# Nanobody substitutions at the surface of a DUF2147 protein

The target is a DUF2147 domain-containing protein from Alphaproteobacteria, possibly one domain of it: MRWLTVLLGLSLASAAWAEVDVPRDAACLLVVDGAEVIRGTCKFTPIDRDGSFTISGLNGKYFAYVLVGRPGRAEGFWNGTAYAGKAHYPLGDLYREDACWVNDRASVCAW

The starting binder is a nanobody (VHH): EVQLVESGGGVVQPGGSLRLSCVASRITYNLDAMAWYRQTPGNQRDWLATILSRRIKEYADSVKGRFTVSRDNAKNTVYLQMNSLRPEDTALYYCRDLKRDYWGQGTLVTVSS

Computed backbone of the complex, before any changes:
Amino acid sequence: MRWLTVLLGLSLASAAWAEVDVPRDAACLLVVDGAEVIRGTCKFTPIDRDGSFTISGLNGKYFAYVLVGRPGRAEGFWNGTAYAGKAHYPLGDLYREDACWVNDRASVCAW
Amino acid sequence: EVQLVESGGGVVQPGGSLRLSCVASRITYNLDAMAWYRQTPGNQRDWLATILSRRIKEYADSVKGRFTVSRDNAKNTVYLQMNSLRPEDTALYYCRDLKRDYWGQGTLVTVSS
């Protein structure tokens, strides 16, 4: 709900998001186990035309992937430790809620 | 309902090379974001490499510089090229579909003199 002030916007913003592998500024939220590890301006990079993407905080501490396997369902991964350069730690199976991908453990949002 | 099938495992001498392949059992299932793992008895599966796109590849420190992950879209196949193999690389190697969390059954690599 409150995550959602800026849609995907962006739907079209989606024209800009159609450009795979091109990072752009966005507003992001990454919550893991109750901790907000990214909040605010971030880099958002589409990975594929299926809605898969990465977000990374501008301070270089944390980043995450959302890998969409089916409409409304994705697998999440993150770097787990500040400044780690590899995002293989699982966030688990996520489902879409507006601008966010969520489960009991994590929220991964981009506006 | 989709099975991933690894192949290319075998016995090789230290310093040798192997190329592992991962394919889907159905020709209509396109491999996409993929990762490789390995497992020794009594241990958890260790992550080795991830390929999300042509530009996004990541490697565990233990294999960086020796292993290369790649994808041939025309053959719908993901590879793990393993060079400079060591006895500690002996393990069962798995590919994983990261978008749907499917795993293969594994291919055994043994590195011994």
């Amino acid at each position: 709900m409150r995550w959602l002030t800026v849609l995907l916007g962006l739907s079209l913003a989606s024209a800009a998001w159609a450009e795979v592998d091109v990072p752009r500024d966005a507003a992001c939220l990454l919550v893991v186990d109750g901790a907000e590890v990214i909040r605010g301006t971030c880099k958002f990079t589409p990975i594929d035309r299926d809605g898969s993407f990465t977000i990374s905080g501008l301070n270089g501490k944390y980043f995450a992937y959302v890998l969409v396997g089916r409409p409304g369902r994705a697998e999440g991964f993150w770097n787990g430790t500040a400044y780690a350069g590899k995002a293989h730690y699982p966030l688990g199976d996520l489902y879409r809620e507006d601008a966010c991908w969520v489960n009991d453990r994590a929220s991964v949002c981009a506006w | 309902e989709v099975q991933l099938v690894e192949s290319g495992g075998g016995v090789v001498q230290p310093g040798g090379s192997l190329r592992l392949s991962c394919v889907a059992s159905r020709i209509t299932y396109n491999l996409d974001a993929m990762a490789w793992y390995r497992q020794t008895p009594g241990n958890q599966r260790d992550w080795l490499a991830t390929i999300l796109s042509r530009r996004i590849k990541e490697y565990a420190d233990s294999v960086k510089g020796r292993f290369t992950v790649s994808r041939d879209n025309a053959k719908n196949t993901v590879y793990l090229q393993m060079n400079s193999l060591r006895p500690e690389d002996t393990a069962l190697y798995y590919c994983r579909d990261l978008k749907r969390d499917y795993w293969g059954q594994g291919t055994l690599v043994t590195v011994s003199s």

Residues are numbered sequentially along each chain, not by an antibody convention. On the target's strands, the site presents the hydrophobic Y65, L67, V68 and F77, together with G69 and the charged R70 and E75. Its loops contribute I47, the acidic D21, D48 and D50, and the segment K86, A87 and H88. The nanobody meets this surface with all three CDRs and part of its framework.

Every structure and outcome here is an in silico prediction, with binding judged by a model's scoring of the interface and never measured. Each round is compared with the parent sequence, the best design up to that point. Substitutions are always in the binder.

## 1. R54A

R54 lies in CDR2 and has no persistent contact with the target. Replacing it with alanine is predicted to be helpful, and R54A enters the parent sequence. The alanine makes no lasting contact either, so the contacts do not explain the gain.

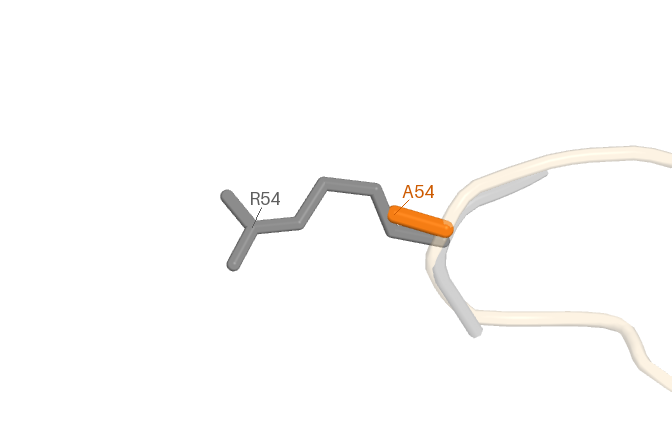
R54A, with no target residue near enough to draw; in all close-ups the old side chain is gray, the new one orange and target residues blue. Here and below, any dashes link polar atoms that lie close in one sampled model; the text follows the consensus of the predictions, so the two can differ.

## 2. Y102A

Y102, in CDR3, only grazes target R70. The alanine variant is predicted to bind more weakly and is set aside. A102 has no regular partner. Elsewhere, binder L52 gains contact with target I47, while binder E58 loses its hydrogen bond and packing with target Y65. The tyrosine may help to position the binder despite contributing little direct contact.

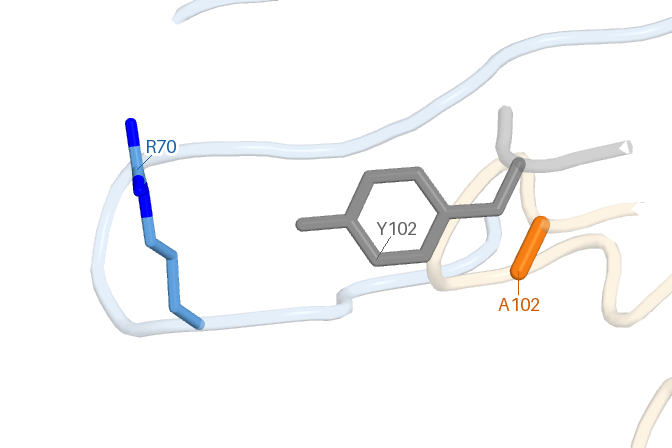
Y102A beside target R70.

## 3. K99Y and R100N

In CDR3, K99 forms salt bridges with target D48 and D50 and lies against L67, V68 and G69, while R100 brushes target G69. With both replaced, the design is expected to be a much weaker binder, and the parent stands. The model cannot place this variant reliably. Losing the lysine's charge beside two aspartates is a plausible cause, but the two substitutions cannot be separated.

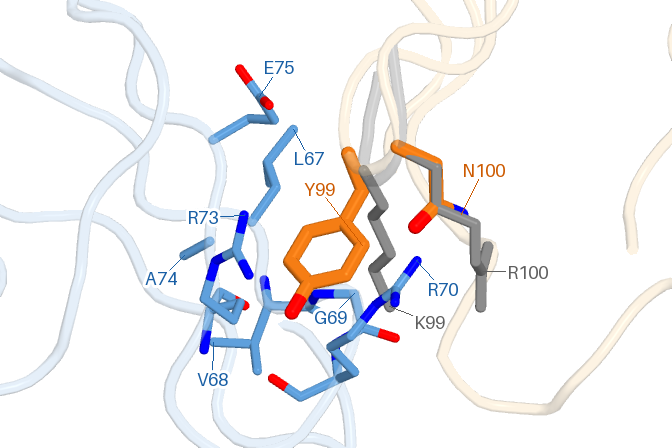
K99Y and R100N, superimposed on the parent's pose, with target L67, V68, G69, R70, R73, A74 and E75.

## 4. K57I

K57 is a CDR2 residue with no consistent partner on the target. The modelled interaction gets stronger with isoleucine, so K57I joins R54A in the parent sequence. I57 also stays clear of the target. As in round 1, a positive charge has left CDR2, and an indirect effect on the loop's shape or electrostatics is possible, though no contact demonstrates it.

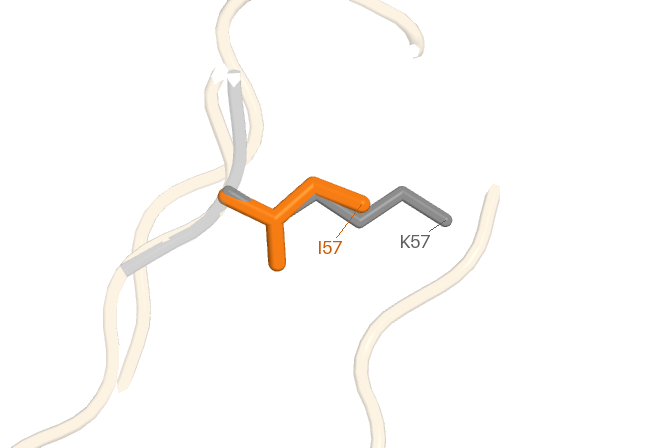
K57I, with no target residue within drawing distance.

## 5. S53N

S53, in CDR2, makes marginal contact with target D21. Asparagine here is predicted to be harmless but no advantage, and the parent is unchanged. N53 hydrogen-bonds to D21 and to the backbone of target I47. The new bonds may merely repay the cost of stripping water from these polar groups.

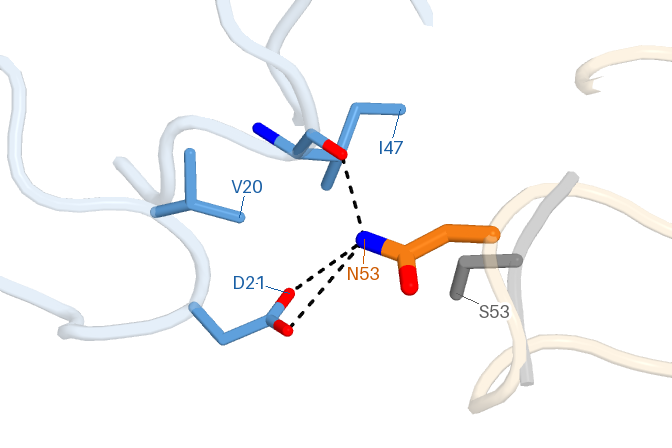
S53N with target V20, D21 and I47.

## 6. I56Y and Y59R

Both substitutions fall in CDR2, where I56 rests against target I47 and the backbone of Y59 hydrogen-bonds to target K86. The double variant is far inferior by the score and is discarded. Y56 lies against target Y65 instead, R59 keeps only a faint contact with K86, and binder E58 loses its hold on Y65. The larger ring may displace E58, or the arginine may be unwelcome near a lysine; this round cannot distinguish them.

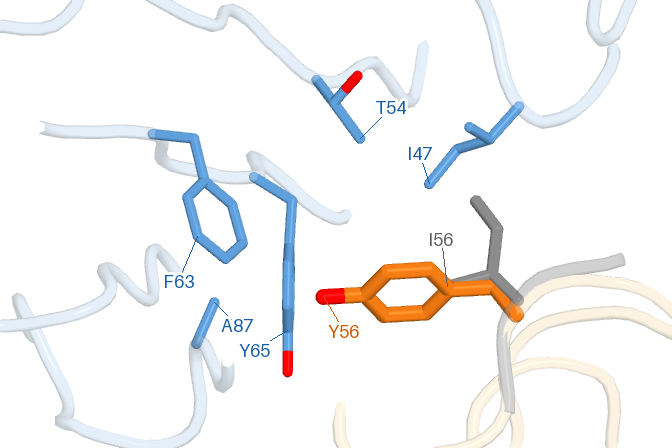
I56Y with target I47, T54, F63, Y65 and A87.

## 7. A33G and K99L

A33, in CDR1, just reaches target L67. K99, in CDR3, pairs with target D48 and D50 and runs along L67 to G69. Together the substitutions are predicted to be very harmful, and neither is kept. No dependable bound arrangement emerges. Leucine offers hydrocarbon but cannot form salt bridges, which would fit round 3, although glycine may also loosen CDR1.

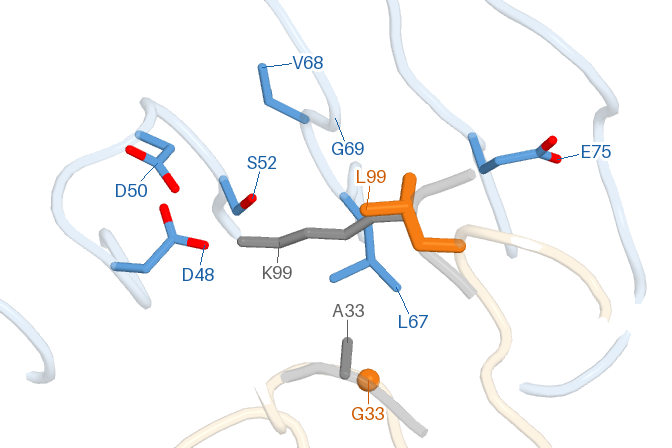
K99L and A33G with target D48, D50, S52, L67, V68, G69 and E75.

## 8. L98F

L98, in CDR3, sits against the hydrophobic target residues L67 and F77. With phenylalanine, the modelled interaction gets much weaker, so leucine stays. The variant's position on the target is uncertain. Since phenylalanine is also hydrophobic, the likelier difficulty is fitting a broad, rigid ring into the space that leucine occupies.

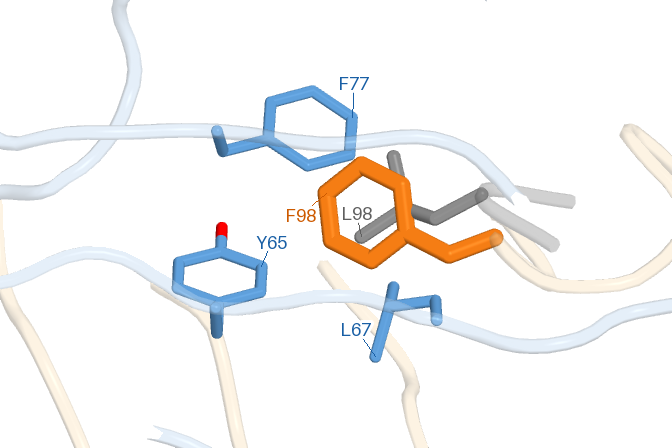
L98F with target Y65, L67 and F77.

## 9. L98I

The same leucine, in contact with target L67 and F77, now becomes its isomer. This variant is predicted to bind far more weakly and is not retained. I98 still touches both residues, and binder R96 gains a salt bridge with target E75, while binder I56 loses target I47. These contacts hardly account for so large a loss. Isoleucine branches closer to the backbone, which may distort the loop or its fit.

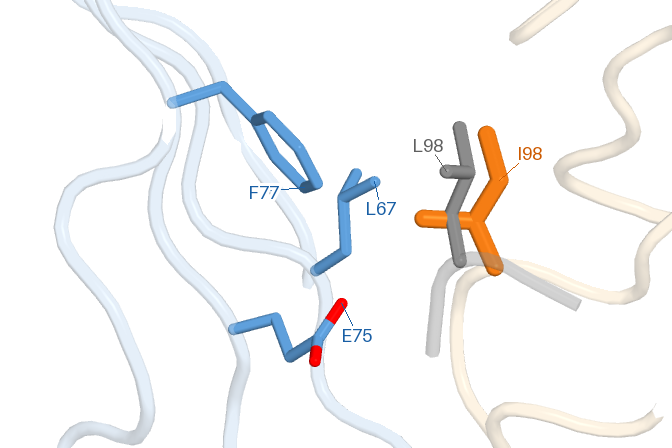
L98I with target L67, E75 and F77.

## 10. A33V

A33 of CDR1 has only a glancing contact with target L67. Valine is predicted to be very harmful, and the parent keeps alanine. V33 presses more fully on L67, and binder S53 gains a hydrogen bond to target D21, but binder I56 and E58 lose their contacts with target I47 and Y65, respectively. The extra bulk probably shifts the binder, at a cost to CDR2.

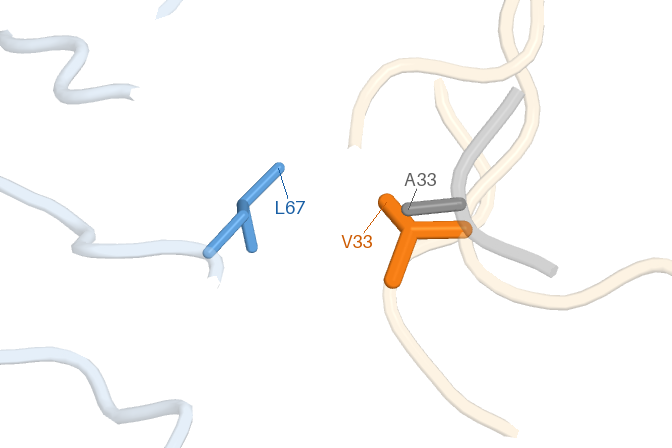
A33V beside target L67.

## 11. L52Q

L52, in CDR2, contacts target I47, Y65 and L67. The glutamine variant is expected to be a far weaker binder and goes no further. The model finds no convincing way to seat it. A polar amide probably suits this hydrophobic patch poorly, since it gives up water without finding good replacement partners.

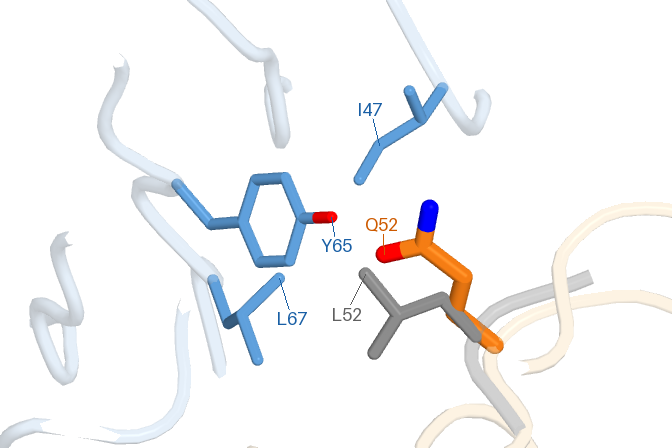
L52Q, overlaid on the parent's pose, with target I47, Y65 and L67.

## 12. L98S

Serine replaces the CDR3 leucine that lies against target L67 and F77. The result is inferior by the score, though less severely than L98F or L98I, and is dropped. S98 only skims target L67 and E75. Binder D32, A33 and S53 gain contacts with target D48, L67 and D21, respectively, while L52 loses L67, I56 loses I47 and E58 loses its hydrogen bond to Y65. Across the three variants, a small side chain seems to cost less than an ill-fitting hydrophobic one.

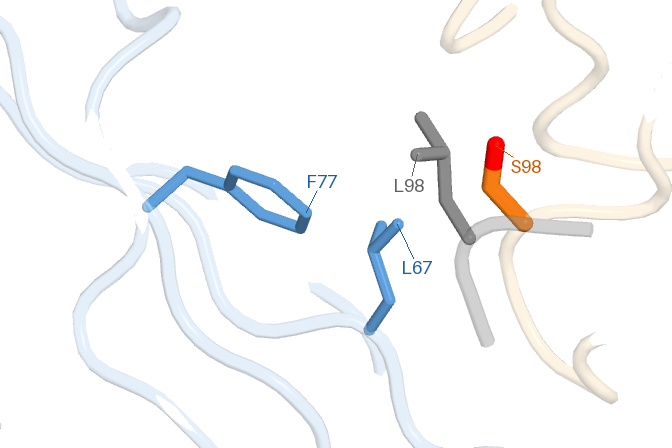
L98S with target L67 and F77.

## 13. L52Y

Tyrosine takes the place of the CDR2 leucine that touches target I47, Y65 and L67. Predicted binding is essentially unchanged, and the parent retains leucine. Y52 keeps Y65 and L67, gives up I47 and hydrogen-bonds to the backbone of target A87, while binder E58 loses its contacts with Y65. Gains and losses appear to balance. Unlike glutamine, the ring presumably preserves enough nonpolar surface to cover the patch.

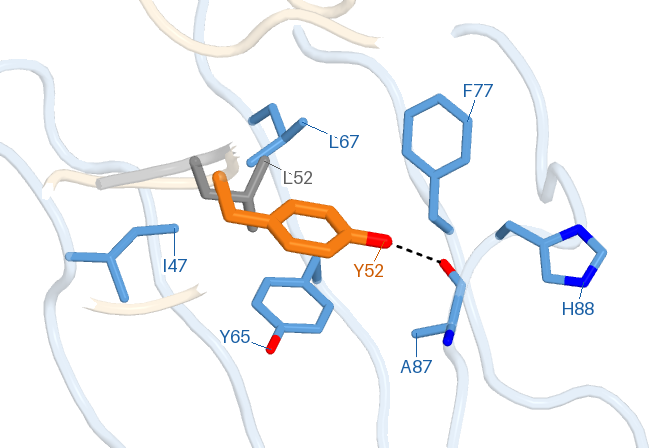
L52Y with target I47, Y65, L67, F77, A87 and H88.

## 14. D32K and S53N

D32, in CDR1, holds a negative charge near the acidic target residues D48 and D50, and S53, in CDR2, lightly touches target D21. The pair of substitutions is predicted to bind more tightly, and both enter the parent sequence. K32 makes only slight contact with D50, and N53 hydrogen-bonds to D21. Because S53N alone was neutral on the same parent, the gain probably depends on D32K, alone or in combination. Relief of charge repulsion is the likely reason, as no new salt bridge appears.

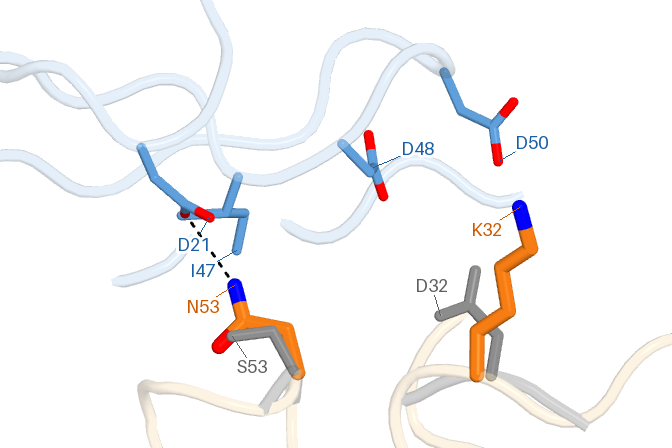
D32K and S53N with target D21, I47, D48 and D50.

## 15. T28D

T28, in CDR1, has no sustained contact with the target. Aspartate leaves the modelled interaction about as strong as before and is not adopted. D28 also stays out of contact, presumably too far from the acidic residues for its charge to matter.

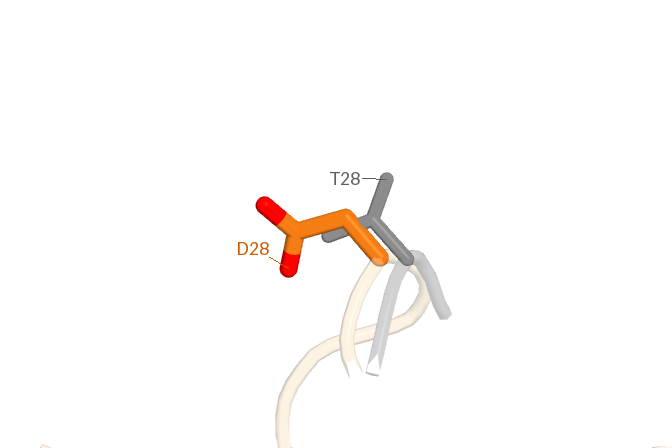
T28D, with no target residue close enough to show.

## 16. R100D

R100, in CDR3, lies against target G69, with its positive charge near that of target R70. Reversing the charge is predicted to be harmful, so the parent keeps arginine. D100 does form a salt bridge with R70, but binder K99 loses contact with G69 and binder Y59 loses its backbone hydrogen bond to target K86. The new pairing may draw the binder out of position, and an exposed salt bridge often repays little.

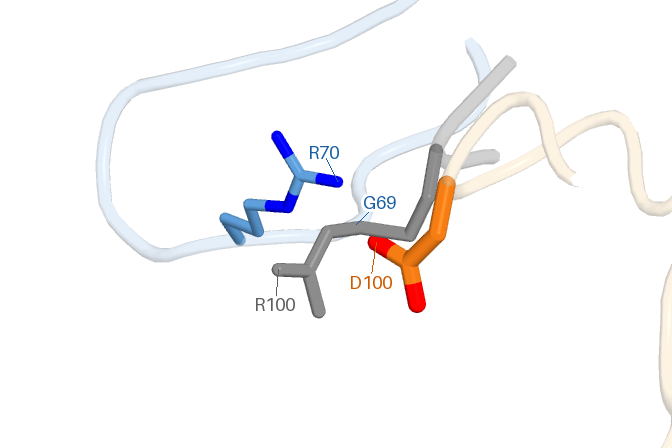
R100D with target G69 and R70.

## The resulting design and what the target favors

The best design is that of round 14, which carries D32K, S53N, R54A and K57I: EVQLVESGGGVVQPGGSLRLSCVASRITYNLKAMAWYRQTPGNQRDWLATILNARIIEYADSVKGRFTVSRDNAKNTVYLQMNSLRPEDTALYYCRDLKRDYWGQGTLVTVSS

It is expected to be a much stronger binder than the starting nanobody, and its interface is modelled with confidence.

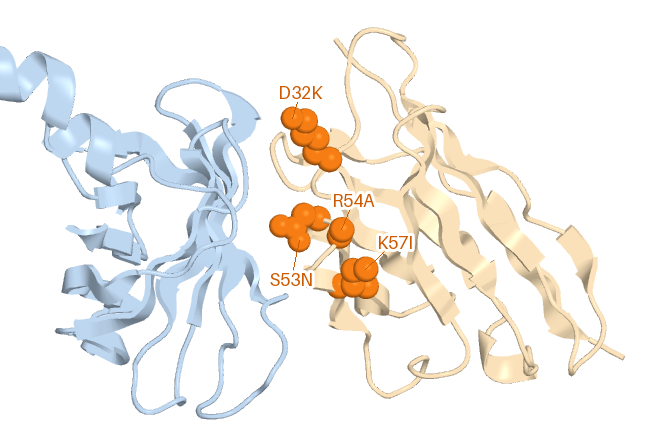
The final complex, with the target in pale blue, the binder in pale orange and side chains that differ from the start as orange spheres.

The predictions favor close-fitting hydrophobic side chains over target Y65, L67 and F77. Binder position 98 prefers leucine to phenylalanine, isoleucine and serine. Position 52 accepts leucine or tyrosine but not glutamine, and position 33 does better with alanine than with valine.

Near target D48 and D50, the predictions favor lysine at binder position 99 and lysine over aspartate at 32, although both conclusions rest on paired substitutions. Binder N53 and R55 engage target D21. At the K86 to H88 segment, binder W47 provides packing, E58 and Y59 hydrogen bonds, and D61 a salt bridge, with E58 also bonding to target Y65. Of these four, only Y59 is varied, and only in a pair.

Outside the main contacts, the predictions favor A54 and I57 over the original basic residues, and Y102 over alanine. They argue against adding bulk beside target L67, removing the charge at position 99, or placing aspartate at 100 to pair with target R70. On this surface, a new contact is no assurance of better predicted binding, particularly when existing ones are lost.